Side-chain swaps in an antibody against a cyclo-ligase

The starting design was an antibody Fv set against 5-formyltetrahydrofolate cyclo-ligase from Hoylesella shahii, with its light chain lying over a helix and its heavy chain reaching across nearby strands and loops. The structures and effects on binding described here were a prediction model's presumably reasonable guesses, and none was measured.

Target sequence: MKQENKETTAVDVQPYIDALMHTFSPAATPEETTHFFTTAEVMAGMQQINPSLAVSAEQVAHALARAGFRLCNRPGSQGISFRWMFREKAPRGQDVRTK

Starting design: VH: EVQLVESGGGLVQPGGSLRLSCAASGYTTSVYYYHWVRQAPGKGLEWVGMINSNSGYTRFNPNFKDRFTISADTSKNTAYLQMNSLRAEDTAVYYCATTGYTGLFLEYWGQGTLVTVSS VL: DIQMTQSPSSLSASVGDRVTITCKSSQSAYNDEVYLNLLAWYQQKPGKAPKLLIYWAFNLESGVPSRFSGSGSGTDFTLTISSLQPEDFATYYCQQVYDYISTFGQGTKVEIK

Computed backbone of the complex, before any changes:
Amino acid sequence: MKQENKETTAVDVQPYIDALMHTFSPAATPEETTHFFTTAEVMAGMQQINPSLAVSAEQVAHALARAGFRLCNRPGSQGISFRWMFREKAPRGQDVRTK
Amino acid sequence: EVQLVESGGGLVQPGGSLRLSCAASGYTTSVYYYHWVRQAPGKGLEWVGMINSNSGYTRFNPNFKDRFTISADTSKNTAYLQMNSLRAEDTAVYYCATTGYTGLFLEYWGQGTLVTVSS
Amino acid sequence: DIQMTQSPSSLSASVGDRVTITCKSSQSAYNDEVYLNLLAWYQQKPGKAPKLLIYWAFNLESGVPSRFSGSGSGTDFTLTISSLQPEDFATYYCQQVYDYISTFGQGTKVEIK
């Protein structure tokens, strides 16, 4: 039987999606959106974190869609100008009370 | 929840005119893209056209653009389909649908309104 | 003009069957700005409006059962129902979008055997 354990060359993008979601959550509307990113911009951001990352734009787009991110055509645009809608989270981990 | 309600369908003679309305409700923001899709009895879906209600930008199925126009009134969250020079083959259920913010996939549909063009 | 052809035009199947419907376009549905195919699948039951099932060729719309799946790219796409249920007897349409212009396939009617 052929080995199916051979190490895959496909990059697991989930750690990078998880990293993004520490700072951002999916936005449902342009009004909730703090950042509009193209697929290429998201990919470039991952590559800035890891310059040797061998990820395709298709992998990034699929992962964003699967994680619940939504696209919009920017409000008022007449051409195709798709952006992923990101909402920046509040920068806090915990509410620590002092007494 | 998003709801679309079409109105204005009915019986009309060949050569006549009719204006359909699509009222949208349940959005937290303005709807950007309205589409009209029709279905003749026993036939498949035929896309008629769309409007970006924000900009007024339209696209039409070439088969209709000389006789049909699409407009929107954002203050009423309503899109309109003006049909002129009607023919028997225009008999169909006319659906309104929206894509939300992309202009692409028809996420929400109305119940449809029947247009009958007959002598 | 884009031409969308579905195969088969109709089929008969039993509850529990695996059903495969194909959609072929005269023009690629791939968009190289977003790196996704602008293709959707709809289900329509008699007397009802169509319902969006799948968008981006593979992504299930909210509330759609996991027995539905979509695959393909470019010009050739497939909708699969892994185990047909009584509520799945309907007509299915593919749709491609190019420059905001929508083109539907002719439909595939799935009937009880």

Binder residues carry H: or L: for the heavy or light chain and are numbered sequentially along it; target residues have no prefix. Loop H3 met R70 through N73, while loop L1 spanned the helix around E58 and the hydrophobic L71, F82 and W84. Each trial was built on the best design so far, the incumbent.

Trial 1 combined H:Y57D, L:Y35N and L:F58L. H:Y57 had touched Q78, L:Y35 had covered T39, A57 and E58, and L:F58 had met H62. Carrying these swaps, the binder was predicted to match the incumbent, which stayed. The aspartate made no lasting contact, the asparagine kept only A57, and the leucine still reached H62. Apparently none of these rings was indispensable.

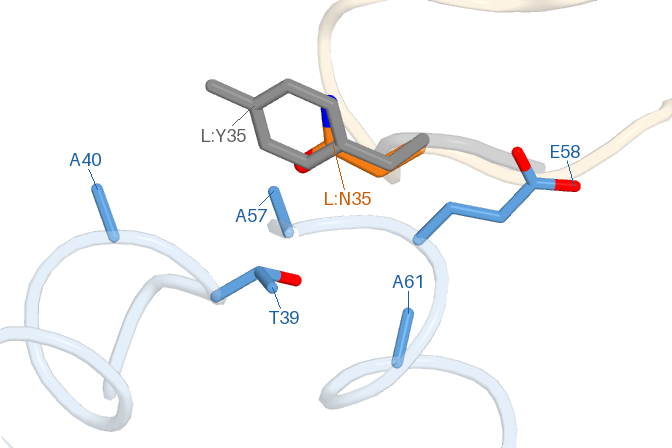
L:Y35N near T39, A57 and E58, with the old side chain gray, the new one orange and target residues blue. The close-ups each come from a single predicted structure, whose polar contacts are dashed; the description keeps to bonds found in a majority of the models.

Trial 2 paired H:Y32F with H:Y101D. H:Y32 had touched P75, while H:Y101 lay against T29, P30 and C72 and hydrogen-bonded to N73, backbone to backbone. The variant lost on predicted affinity. The phenylalanine left P75 and the aspartate kept only P30. A short, charged side chain probably covered this largely nonpolar patch poorly, though either swap could have contributed.

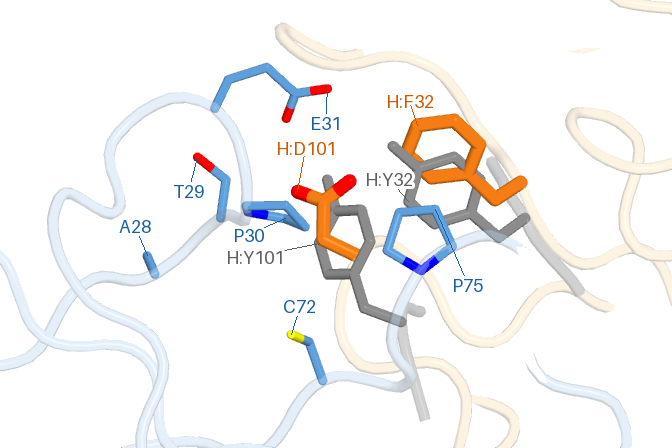
H:Y101D and H:Y32F with T29, P30, E31, C72 and P75.

Trial 3 tried H:T29P and L:V34I, where the threonine had touched E31 and the valine L71 and F82. The set was computed to match the incumbent and was not kept. Both new residues retained those partners, and isoleucine's extra carbon seemed to fit without clear benefit.

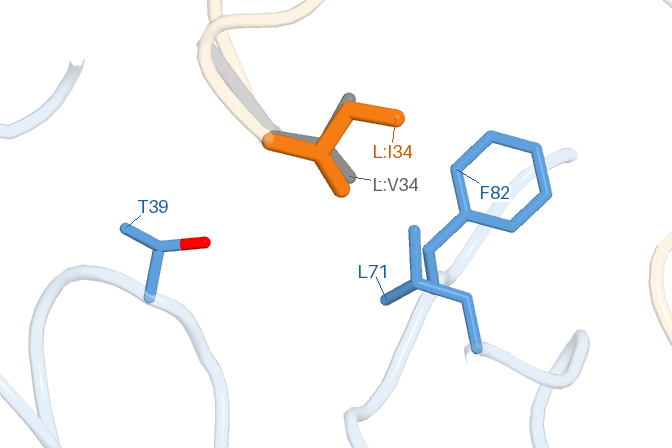
L:V34I beside T39, L71 and F82.

Trial 4 made L:Y35K, L:L36I and L:F58L. L:Y35 had covered T39, A57 and E58, L:L36 had met A61 and W84, and L:F58 had touched H62. The predicted interaction was far weaker than the incumbent's, and the binder could not be placed reliably. Since L:F58L had been tolerated in trial 1, suspicion fell on the lysine's charge or the isoleucine's different branching.

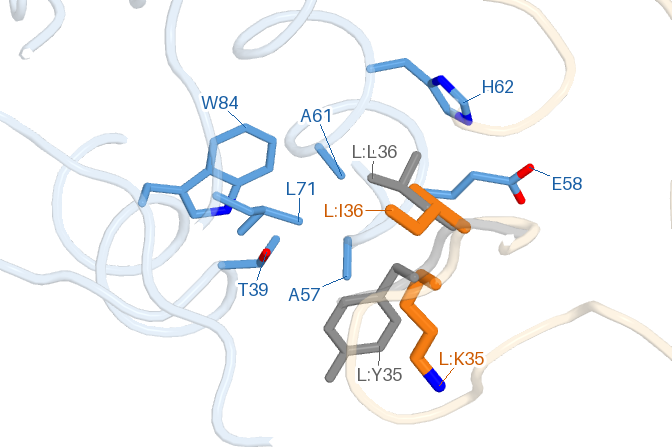
L:Y35K and L:L36I with T39, A57, E58, A61 and W84.

Trial 5 combined H:L104R, L:Y30I and L:N59R. H:L104 had rested on F82, L:Y30 had hydrogen-bonded to E58, and L:N59 had grazed A65 and R66. The variant lost heavily on predicted affinity, leaving no trustworthy model of the complex. Plausible costs included a missing hydroxyl, charge against F82 and repulsion from R66.

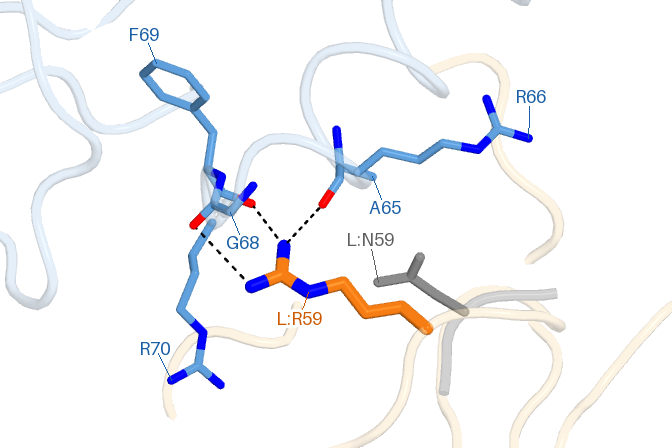
L:N59R near A65, R66 and R70.

Trial 6 made H:Y57A, L:E33M and L:V34S. H:Y57 had touched Q78, L:E33 had brushed I80 through F82, and L:V34 had met L71 and F82. The set was predicted to underperform the incumbent. The alanine lost Q78, the methionine remained peripheral, and the serine kept only F82. H:T102 also left L71, so poorer burial of that leucine was a possible cause.

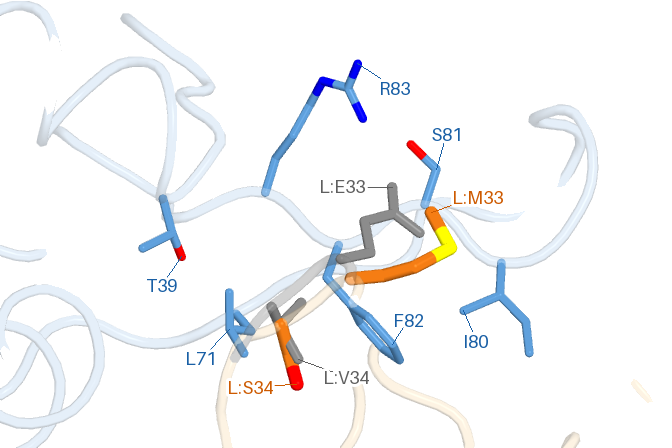
L:V34S and L:E33M with L71, I80, S81 and F82.

Trial 7 paired H:S55T, at a position without lasting contact, with L:E33M at the edge of I80 through F82. The modelled interaction was weaker than the incumbent's. The threonine skimmed G76 through Q78 and the methionine settled on I80, but hydrogen bonds from H:Y33 to N73 and from L:Y100 to the G79 backbone disappeared. The added nonpolar contact apparently did not repay them.

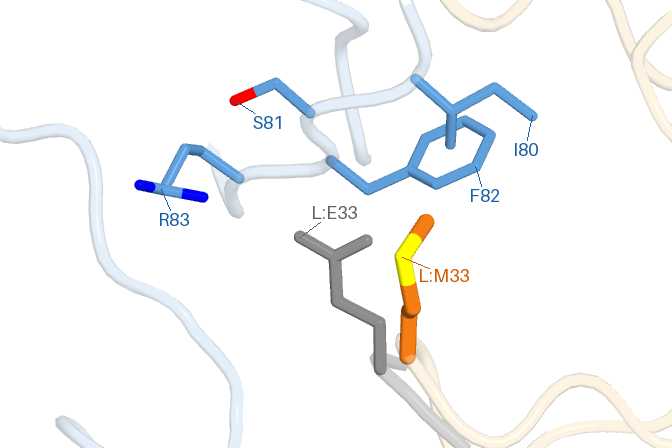
L:E33M beside I80, S81 and F82.

Trial 8 tried H:Y101N and L:Y100R. H:Y101 had covered T29, P30 and C72; L:Y100 had hydrogen-bonded to N73 and the G79 backbone and touched I80. The variant lost on computed affinity. The asparagine kept the backbone bond to N73 and added one to the A28 backbone, but gave up the ring's packing, while the arginine found no stable partner. A new hydrogen bond seemed poor compensation for both tyrosines.

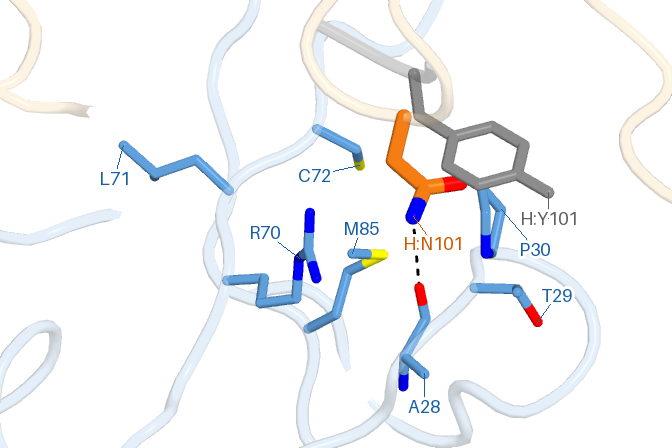
H:Y101N with A28, T29, P30 and C72.

Trial 9 combined H:S30I, which replaced a residue without lasting contact, and H:T102S, where threonine had leaned on L71. The set was predicted to outperform the incumbent and replaced it. The isoleucine remained unengaged, while the serine formed a backbone hydrogen bond to N73. Removing a methyl group may have let H3 settle against the strand, although neither swap was tested alone.

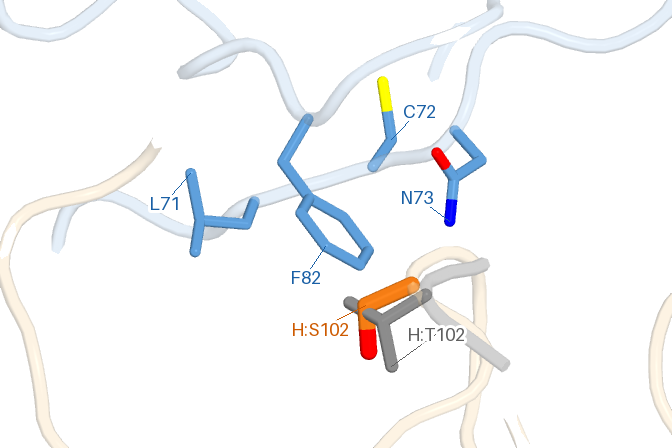
H:T102S beside L71, C72, N73 and F82.

Trial 10 made H:Y101L and L:L36F. The tyrosine had covered T29, P30 and C72, and the leucine now met A61, H62 and W84. The predicted interaction was far weaker than the incumbent's, with no dependable placement. Both replacements were hydrophobic, so shape probably mattered: leucine lacks a ring's flat face, and phenylalanine may have crowded the helix.

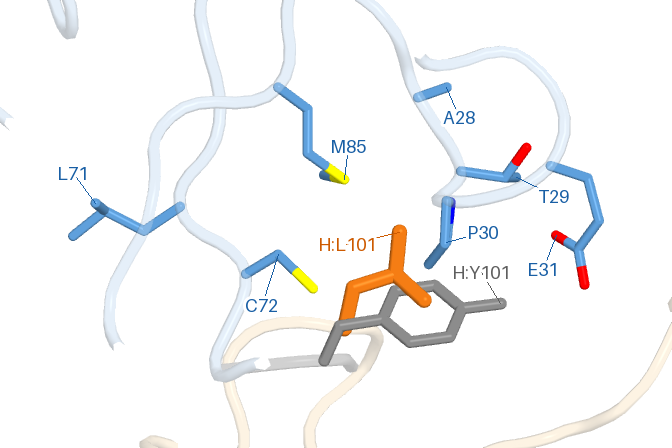
H:Y101L with T29, P30, C72 and M85.

Trial 11 combined H:S102R, L:Y30P and the framework swap L:Y55L. H:S102 had bonded to N73 through its backbone, while L:Y30 now only grazed E58 and L:Y55 brushed R70. The variant lost heavily on predicted affinity, and its position was uncertain. Arginine may have been too bulky beside the strand, or proline may have distorted L1.

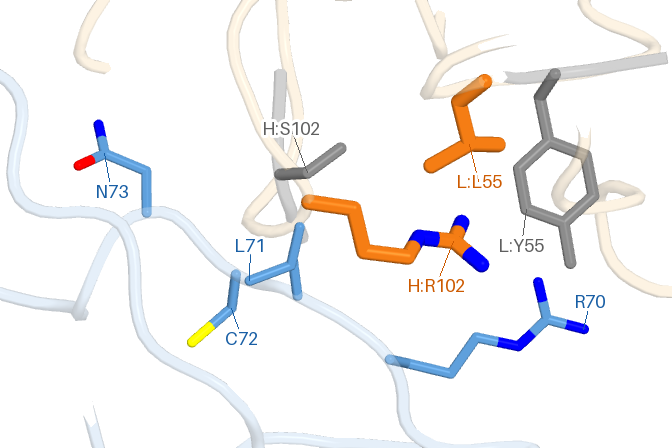
H:S102R and L:Y55L beside R70 through N73.

Trial 12 tried H:T29I, L:Y30S and L:Y35L. H:T29 had skimmed T29 and E31, L:Y30 had grazed E58, and L:Y35 had covered T39, A57 and E58. The set was computed to underperform the incumbent badly and gave no credible arrangement. Removing both tyrosines around E58 may have cost more than removing L:Y35 had in trial 1.

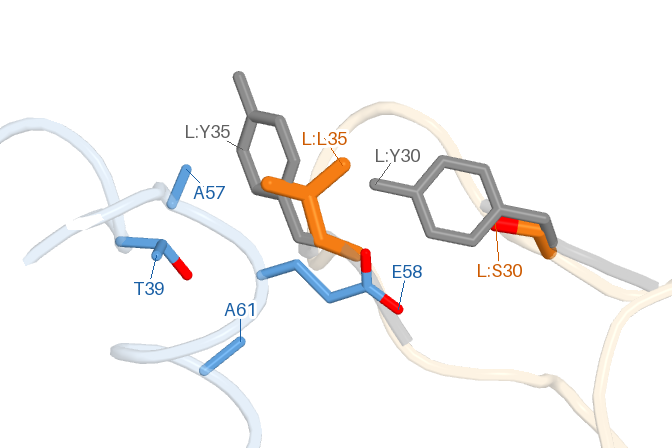
L:Y35L and L:Y30S with T39, A57 and E58.

Trial 13 paired H:Y33Q, at a tyrosine now only brushing N73, with L:Y35H over T39, A57 and E58. The predicted interaction was far weaker than the incumbent's. Both new residues kept the old partners, although L:Y100 lost its hydrogen bond to N73. The contacts did not fully explain so large a drop.

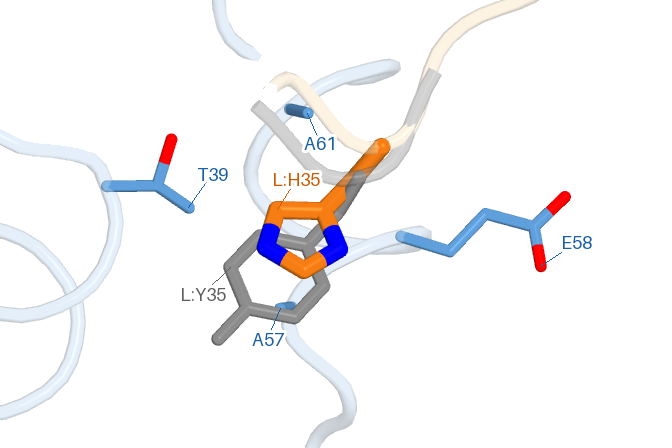
L:Y35H beside T39, A57 and E58.

Trial 14 made L:L36Q, L:Y55V and L:F58T. L:L36 had met A61, H62 and W84, L:Y55 had brushed R70, and L:F58 had touched H62 and R66. The variant lost heavily on modelled affinity and could not be positioned with confidence. A polar amide probably suited the leucine's mostly nonpolar niche poorly, and the smaller neighbours may have added to the cost.

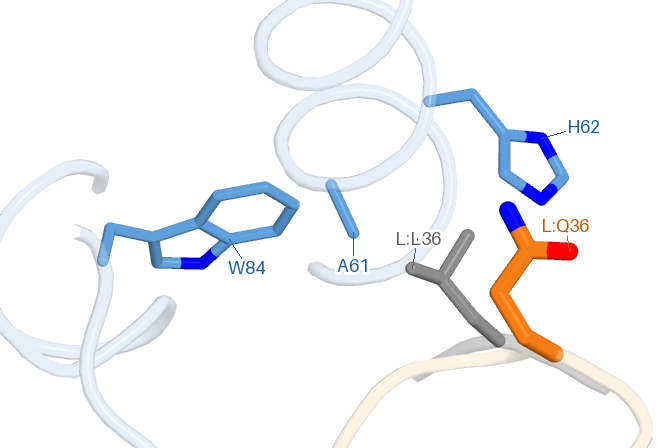
L:L36Q beside A61, H62 and W84.

Trial 15 combined L:F58A and L:N59K. The phenylalanine had lain against H62 and R66, and the asparagine had skimmed A65 and R66. The set was predicted to underperform the incumbent. The alanine made no lasting contact and the lysine grazed only A65, though L:N31 gained F82, L:E33 gained S81 and H:Y32 gained P30. Alanine was probably too short, and lysine may have been repelled by R66.

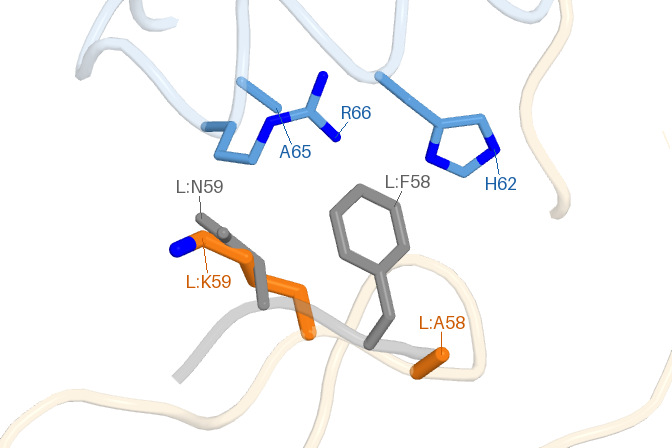
L:F58A and L:N59K with H62, A65 and R66.

Trial 16 made L:V34I, L:F58I and L:N59D. L:V34 had met L71 and F82 and bonded to T39 through its backbone, L:F58 had touched H62 and R66, and L:N59 had skimmed A65 and R66. The predicted interaction was stronger, and the variant became the incumbent. L:I34 kept valine's contacts and L:I58 kept H62, while L:D59 hydrogen-bonded to H62 and formed a salt bridge with R66. H:E107 lost its bridge to R70. The aspartate was the likeliest source of the gain, consistent with the poorer showing of variants bearing arginine or lysine there, though it was never isolated.

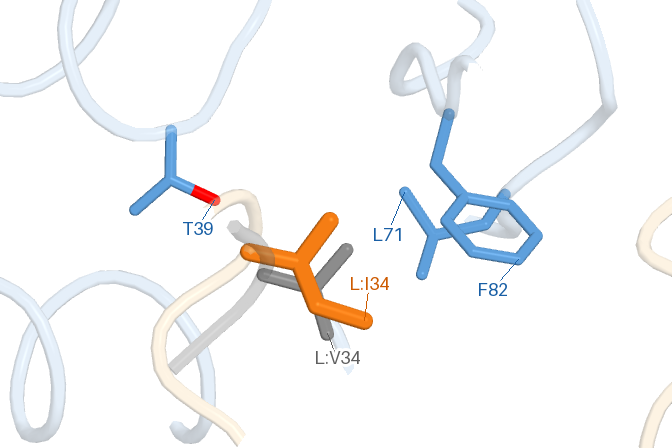
L:V34I with T39, L71 and F82.

Trial 17 paired H:T99S with L:Y98D, neither position having a lasting target contact. The variant won on predicted affinity and was carried forward. Neither new residue engaged the target, but H:Y32 gained contact with P30. An indirect adjustment of the loops was possible; the contacts offered no firm explanation.

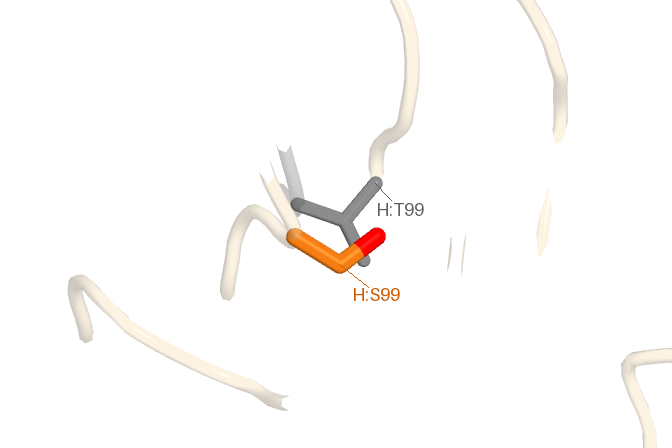
H:T99S, with no target residue close enough to be drawn.

Trial 18 tried H:T29P, L:Y100G and L:S102F. H:T29 had grazed T29, L:Y100 had hydrogen-bonded to N73, and L:S102 had no regular partner. The set was computed to underperform the incumbent. None of the new residues held a contact. Since H:T29P had been tolerated earlier, the missing bond to N73 was a likely cost, though the added phenylalanine could also have mattered.

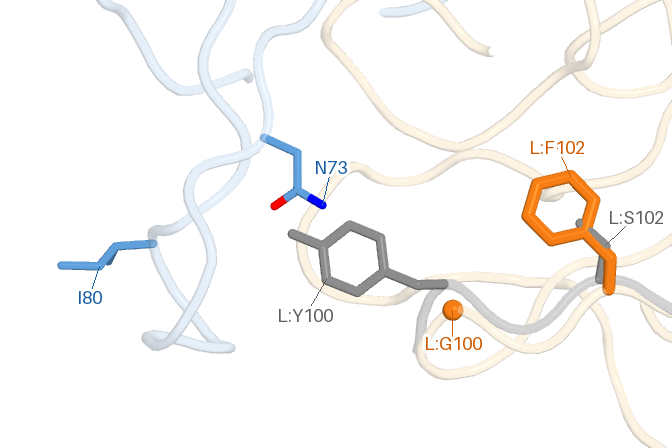
L:Y100G and L:S102F with N73 and I80.

The best design was therefore that of trial 17, carrying H:S30I, H:T99S, H:T102S, L:V34I, L:F58I, L:N59D and L:Y98D. It was predicted to bind far better than the start, and its confidently modelled interface again included the H:E107 bridge to R70.

Final design: VH: EVQLVESGGGLVQPGGSLRLSCAASGYTTIVYYYHWVRQAPGKGLEWVGMINSNSGYTRFNPNFKDRFTISADTSKNTAYLQMNSLRAEDTAVYYCATSGYSGLFLEYWGQGTLVTVSS VL: DIQMTQSPSSLSASVGDRVTITCKSSQSAYNDEIYLNLLAWYQQKPGKAPKLLIYWAIDLESGVPSRFSGSGSGTDFTLTISSLQPEDFATYYCQQVDDYISTFGQGTKVEIK

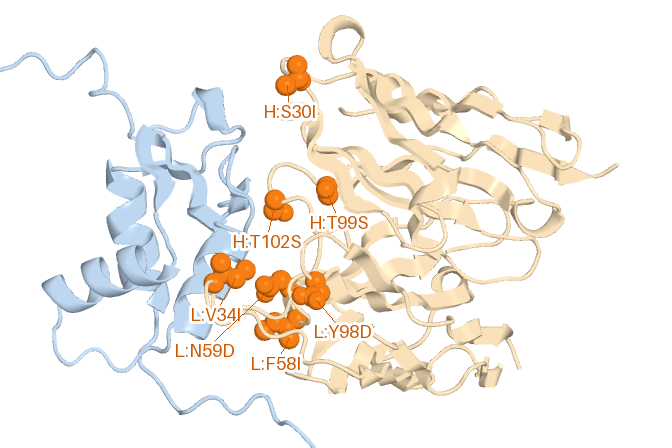
The final complex, with the target pale blue, the binder pale orange and side chains differing from the start as orange spheres.

The predictions favored hydrophobic side chains fitted to the target's strands: valine or isoleucine at L:34 against L71 and F82, supported by L:W56 and H:L104, and leucine at L:36 against A61, H62 and W84. They favored tyrosine at H:101, covering T29, P30, C72 and M85, a small serine at H:102, and tyrosine at L:100 to hydrogen-bond with N73. Along the helix they favored a sizeable nonpolar residue at L:58 against H62, aspartate at L:59 facing H62 and R66, and tyrosines at L:30 and L:35 around E58, although asparagine was once tolerated at L:35.

Because swaps always came in groups, these preferences were inferences. On that evidence, the predictions favored avoiding positive charge opposite R66, arginine at H:102 or H:104, methionine at L:33, and the replacement of L:L36, L:Y30, L:Y100 or H:Y101.